Designing a nanobody against a winged helix-turn-helix DNA-binding domain

The site on this winged helix-turn-helix DNA-binding domain poses a mixed chemical problem. Aromatic rings, prolines and leucines lie beside an aspartate and other polar groups, so a binder has to cover greasy surface without stranding hydrogen-bonding partners. All structures and binding outcomes here are computed predictions, and none is measured in an assay.

Target sequence: MNRSLIKKLWKLGDKQFIDYALSCARLTLRERETVQYLLFDGLTQEQAAEKMDISTRGLQGLWSCSVEKILLVPGTIPYINSL

Starting nanobody: QVQLVESGGSLVQPGGSLRLSCAASGRTFSISAMGWFRQAPGKEREFVAAIFLSGPFANYADSAKGRFTLSRDNTKNTVYLQMNSLKPDDTAVYYCAAGKSPRGMDSIERYDYWGQGTQVTVSS

Computed backbone of the complex, before any changes:
């Protein structure tokens, strides 16, 4: 599942690789906020949706798109599989 | 296991360029990263640059950024270090290293295999 792959990257990956992946992912501003709240700040989906003044379903859509964009960055899936 | 052979070390004038090569052989399917460290006389071995073998991601020491470029030949299990604008401070033995994990590419203890070293001397 893509969400387990992204969490493995965040838990075990080097900061330099994570920065590389984020710089290449071309996330929208809203997607970057979603990643900030859910991965860096550790908020629940409900908490993040509240901070962004959107529905939980809207947040889940942003999260799903964000994860897909990050995992499509060249080398990311092989990097995660090598961890 | 995995054998690493460096080449390309030479005497060069300040401002010059040099290209180092490192060829990996043996169980190369088991390595995920290759890179370069260097050791000047009387100093500890220090990180220069390393590349993840399954993608374009490379990590460079601050002293190498903007002057050195890593590349890889996918068909030869070989990595190259292109060194431009060389300075006397770059004088060192350069060691190729390879590791099974892509984590900690800048950390000497994460590398499992090492070459014999190649001497680079930058001097008038």
């Amino acid at each position: 599942m893509n969400r387990s792959l992204i969490k493995k990257l965040w838990k075990l990956g080097d900061k330099q690789f994570i920065d590389y992946a984020l710089s290449c992912a071309r996330l929208t501003l809203r997607e970057r906020e979603t990643v900030q709240y859910l991965l860096f700040d550790g908020l629940t989906q409900e908490q993040a949706a509240e901070k962004m003044d959107i529905s939980t379903r809207g947040l889940q859509g942003l999260w799903s798109c964000s994860v897909e964009k990050i995992l499509l960055v060249p080398g990311t899936i092989p990097y995660i599989n090598s961890l | 296991q995995v054998q690493l052979v460096e080449s390309g070390g030479s005497l060069v004038q300040p401002g010059g360029s040099l290209r180092l090569s490192c060829a990996a052989s043996g169980r190369t399917f088991s390595i995920s990263a290759m890179g370069w460290f260097r050791q000047a006389p009387g100093k500890e071995r220090e990180f220069v640059a390393a590349i993840f073998l399954s993608g374009p991601f490379a990590n460079y020491a601050d002293s190498a950024k903007g002057r050195f470029t890593l590349s890889r030949d996918n068909t030869k299990n070989t990595v190259y270090l292109q060194m431009n604008s060389l300075k006397p401070d770059d004088t060192a033995v350069y060691y190729c290293a390879a590791g099974k994990s892509p984590r900690g590419m800048d950390s000497i203890e994460r590398y499992d295999y090492w070459g014999q070293g190649t001497q680079v001397t930058v001097s008038s």

Numbering is sequential along each chain and follows no antibody scheme. In the binder's CDR2, F52 rests on target G75, P78 and Y79, S54 on P78, P56 on Y20 and P74, and F57 on Q16, F17 and Y20. In CDR3, P102 lies against target Y79 and S82. Binder R103 touches target L12 and L83 and hydrogen-bonds to the L12 backbone, while the backbone of G104 bonds to target D14. All mutations are in the binder, and each step starts from the best design so far.

The first step, F52D with G104N, makes predicted binding much weaker, and the nanobody has no reliable placement. Aspartate puts a charge where a ring covered target P78 and Y79, and asparagine may disturb the backbone bond to target D14. Either could be responsible, and neither is kept.

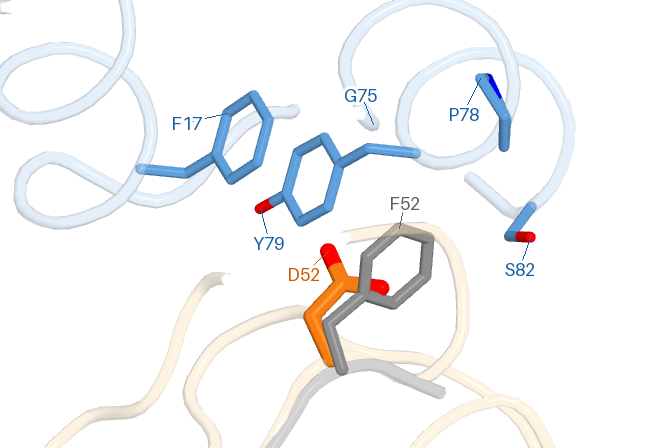
F52D overlaid on the earlier pose near target G75, P78 and Y79, with the old side chain gray, the new one orange and target residues blue. Throughout, dashed lines are the polar contacts of just the one model drawn; the discussion ignores those that don't recur across predictions.

The next step combines S32F, F52L and A58T, and is expected to hurt. S32 in CDR1 only grazed target S82 and A58 had no steady contact, so losing the F52 ring is the likeliest cause. The pose is too uncertain to confirm this, and the set is dropped.

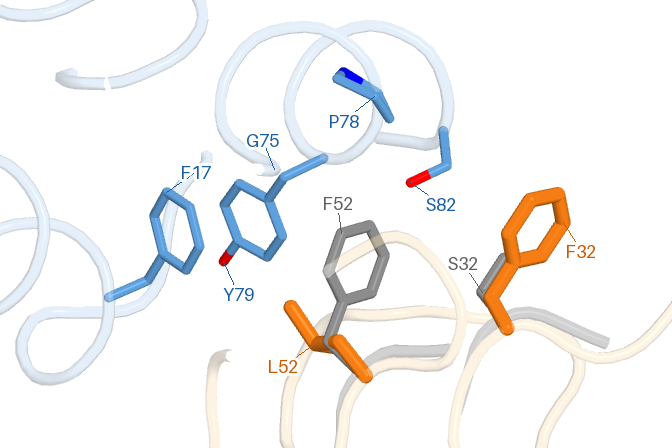
F52L and S32F near target P78, Y79 and S82.

Pairing F52D with G104D greatly reduces predicted binding and leaves the complex poorly defined. Besides charging a nonpolar contact, it brings a carboxylate to the position that bonded to target D14, where repulsion is plausible. The starting design stands.

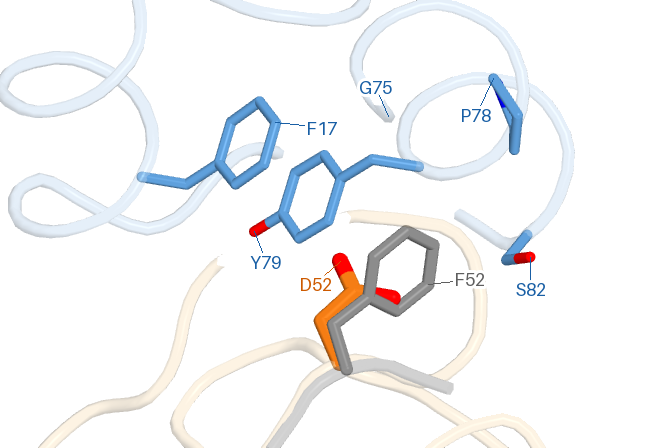
F52D overlaid on the earlier pose, beside target G75, P78 and Y79.

With S54D, S101G and G104L, predicted binding is again much weaker, and nothing is kept. No dependable pose emerges. Aspartate may suit target P78 poorly, glycine may loosen CDR3 where S101 brushed target S82, and leucine may crowd the approach to target D14.

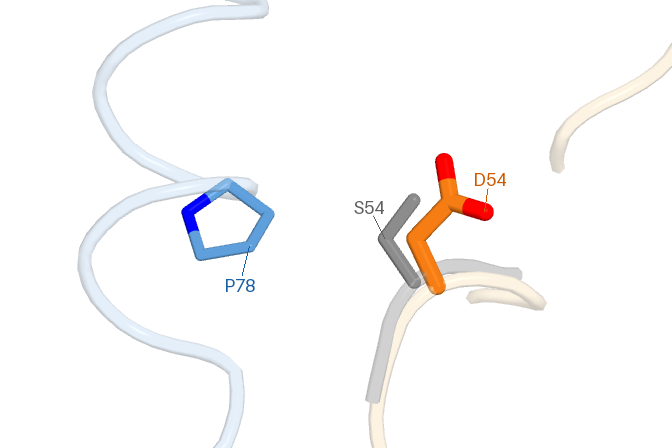
S54D beside target P78.

S32K with S54G improves predicted binding, and both are carried forward. K32 grazes target S82 as serine did, while G54 exchanges packing on target P78 for slight contact with G75 and P78. Elsewhere, binder R103 gains a salt bridge to target D14. The loops may settle differently, but the local contacts do not explain the gain.

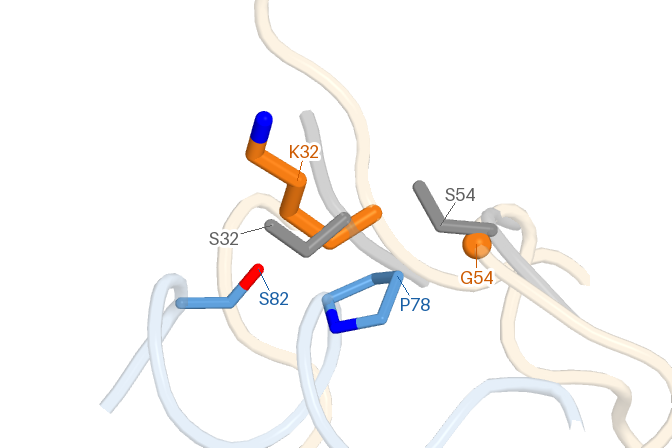
S54G and S32K with target P78 and S82.

G54W, P56W and F57V together are expected to hurt badly and are discarded. The new contacts are uncertain. Two tryptophans may be too bulky where small residues met target P74, G75 and P78, and valine probably cannot span target Q16, F17 and Y20 as the ring did.

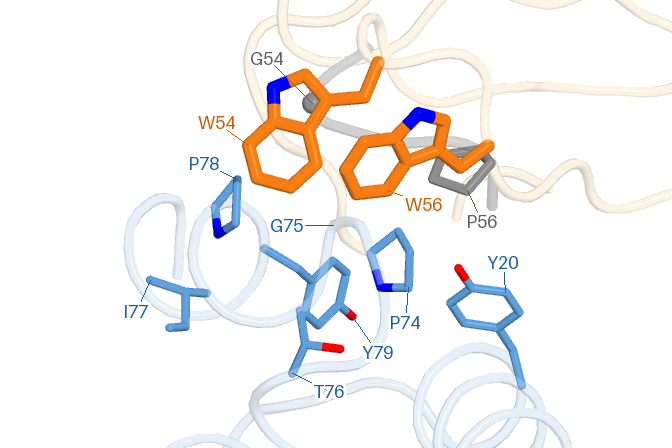
P56W and G54W overlaid on the earlier pose, near target Y20, P74, G75 and P78.

A33S and A58I leave predicted binding essentially unchanged and are not adopted. Neither position holds a steady contact before or after. The salt bridge from binder R103 to target D14 disappears at little apparent cost, which suggests it contributes little.

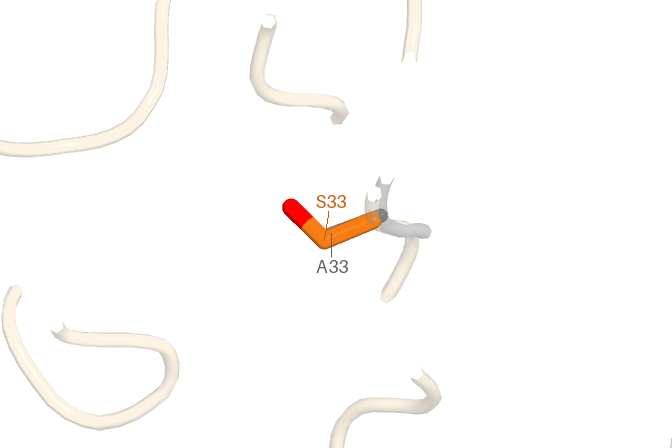
A33S, with no target residue close enough to draw.

The step to F57D and N59S sharply reduces predicted binding, gives no trustworthy pose and is set aside. N59 only skimmed target Q16, whereas F57 covered Q16, F17 and Y20. Facing two target aromatics with a short, charged side chain is the more probable fault.

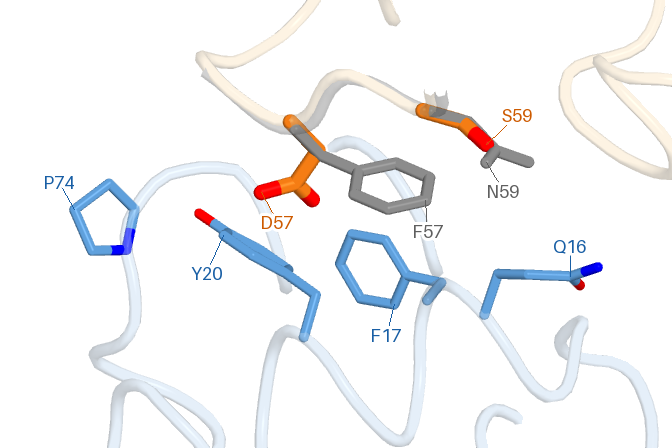
F57D and N59S overlaid on the earlier pose, by target Q16, F17 and Y20.

S30I, A58I and D106S are expected to help, and all three join the best design so far. Positions 30 and 58 still make no steady contact, and position 106 loses its faint touch on target Q16. Nearby, binder N59 now sits against Q16 and the M105 backbone bonds to target D14, although the R103 salt bridge is lost. Removing a negative charge may ease CDR3 toward D14, but no variant isolates that effect.

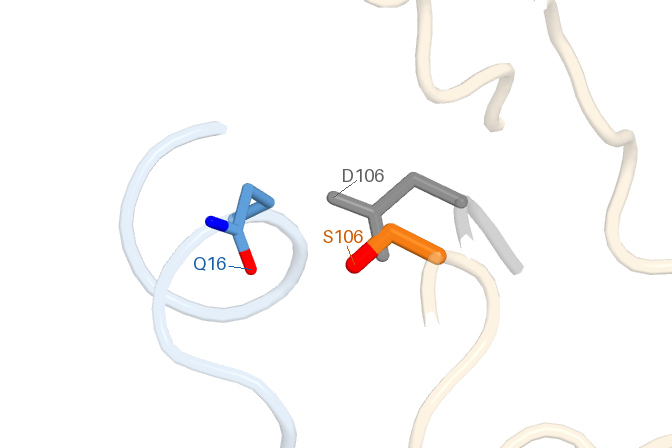
D106S near target Q16.

With F57M, R103I and G104Y, predicted binding is far weaker, and none is kept. The placement is unreliable, and three contacts are at risk. Methionine lacks a flat face for target F17 and Y20, isoleucine's side chain cannot hydrogen-bond to target L12, and tyrosine adds bulk beside target D14.

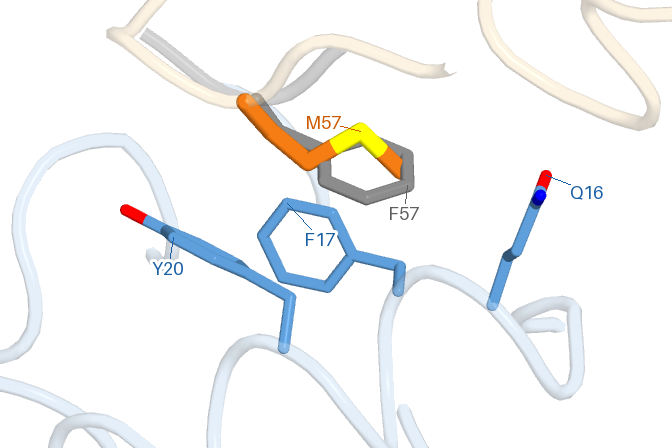
F57M with target Q16, F17 and Y20.

G54E and I108P make predicted binding stronger, and both are retained. Where glycine lightly touched target G75 and P78, E54 hydrogen-bonds to target S82. Glutamate reaches farther than the aspartate tried here earlier, though that variant also changed S101 and G104, so the comparison is loose. Position 108 has no steady contact either way, but proline could contribute by stiffening CDR3.

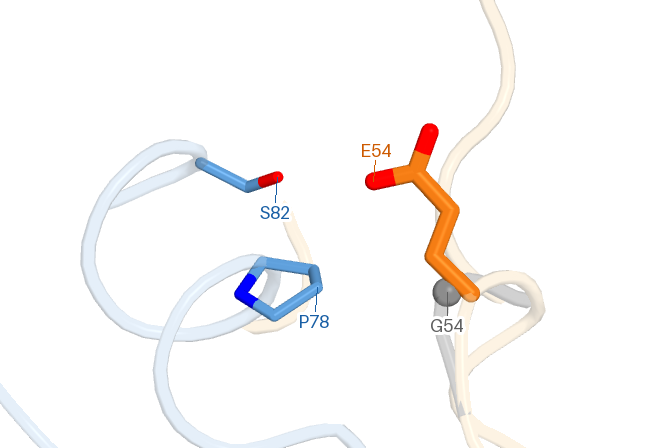
G54E with target P78 and S82.

Next come F52Q, P56F and M105I, which greatly reduce predicted binding and are dropped. With no settled pose, the causes are inferred. Glutamine is a polar substitute against target P78 and Y79, phenylalanine removes the compact proline on target P74, and branched isoleucine may shift the backbone that bonds to target D14.

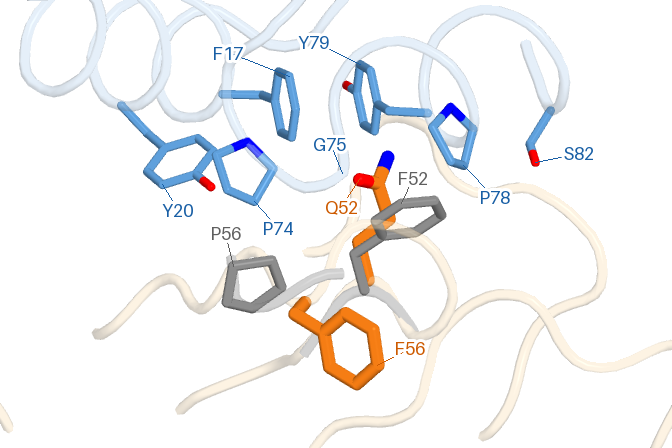
F52Q and P56F overlaid on the earlier pose, near target P74, P78 and Y79.

F52L with N59T makes predicted binding much weaker, so the best design so far stays. L52 lies against target F17 and Y79 but gives up P78, and T59 only grazes target Q16. Binder M105 loses its bond to target D14, while R103 picks up target L83. Hydrophobicity alone seems insufficient at position 52, though N59T may share the blame.

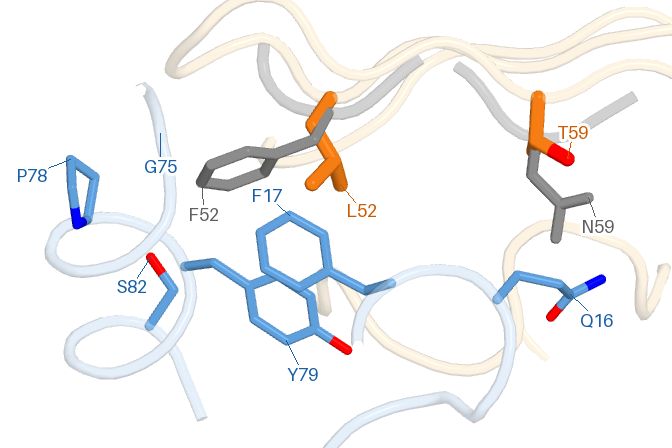
F52L and N59T among target Q16, F17, P78 and Y79.

After F57W, P102T and G104Q, predicted binding is greatly reduced, the pose is unclear and the set is rejected. Tryptophan stays aromatic but may be too large for the space by target F17 and Y20. Threonine gives up the proline ring on target Y79 and S82, and glutamine may obstruct the backbone bond to target D14.

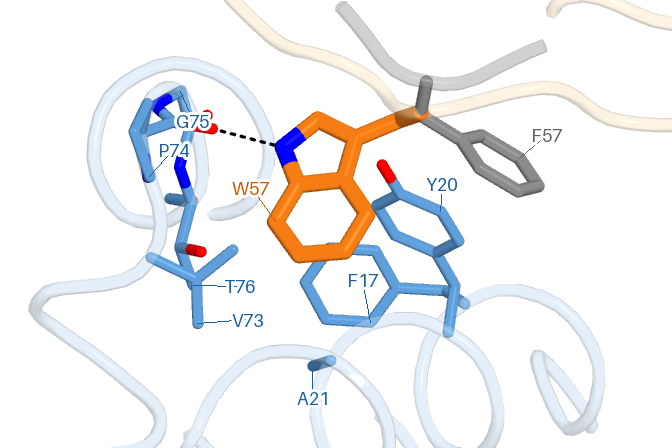
F57W near target F17, Y20 and P74.

F52I and P56L are expected to hurt greatly and are left behind. Both remain nonpolar, yet the nanobody cannot be placed with confidence. Shape may matter here, since isoleucine lacks the ring that met target P78 and Y79, and leucine lacks proline's backbone restraint beside target P74.

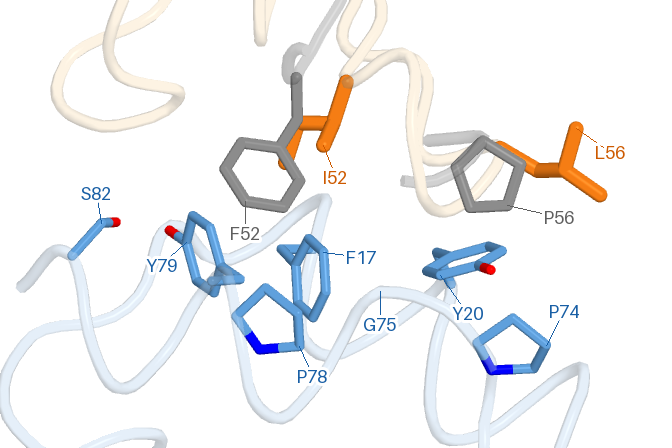
F52I and P56L overlaid on the earlier pose, by target P74, P78 and Y79.

P102Y, R103H and G104L in CDR3 make predicted binding far weaker, yield no firm placement and are not carried forward. Tyrosine may not fit where proline met target Y79 and S82, histidine may fall short of the target L12 backbone, and leucine may again crowd target D14.

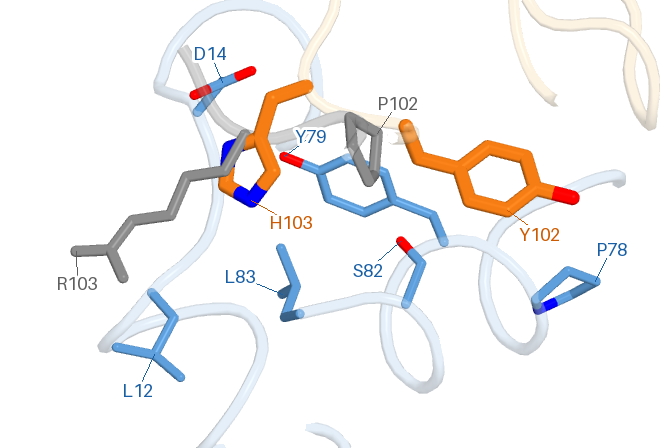
P102Y and R103H with target L12, D14, Y79 and S82.

The best design overall carries S30I, S32K, S54E, A58I, D106S and I108P. Its predicted binding is far stronger than that of the starting nanobody, and its interface is modelled with confidence.

Final nanobody: QVQLVESGGSLVQPGGSLRLSCAASGRTFIIKAMGWFRQAPGKEREFVAAIFLEGPFINYADSAKGRFTLSRDNTKNTVYLQMNSLKPDDTAVYYCAAGKSPRGMSSPERYDYWGQGTQVTVSS

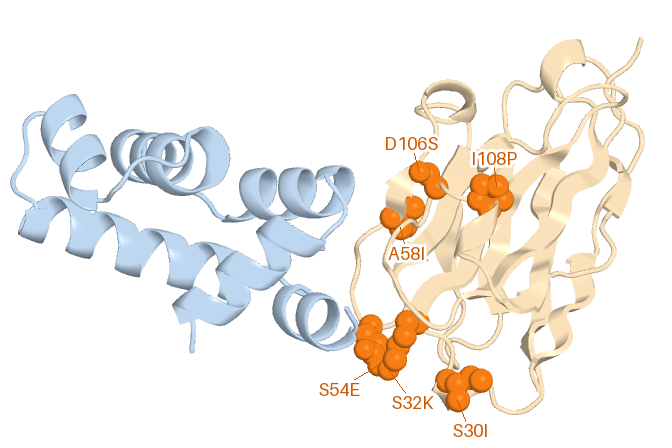
The whole final complex, with the target pale blue, the binder pale orange and the side chains that differ from the start as orange spheres.

For this target, the predictions favor a binder with phenylalanine at 52 against target P78 and Y79, and at 57 across target Q16, F17 and Y20. They favor compact prolines at 56 and 102, arginine at 103 reaching target L12, and glycine at 104, whose backbone joins that of M105 in bonding to target D14. Every step that changes position 52, 56, 57, 102, 103 or 104 reduces predicted binding, although none of these is mutated alone. The changes to avoid are charged, polar or aliphatic replacements for the two phenylalanines, extra bulk at the prolines, and a side chain at 104. The predicted gains come from around this core, in combinations that include a glutamate at 54 bonding to target S82 and a small neutral residue at 106, with N59 kept against target Q16.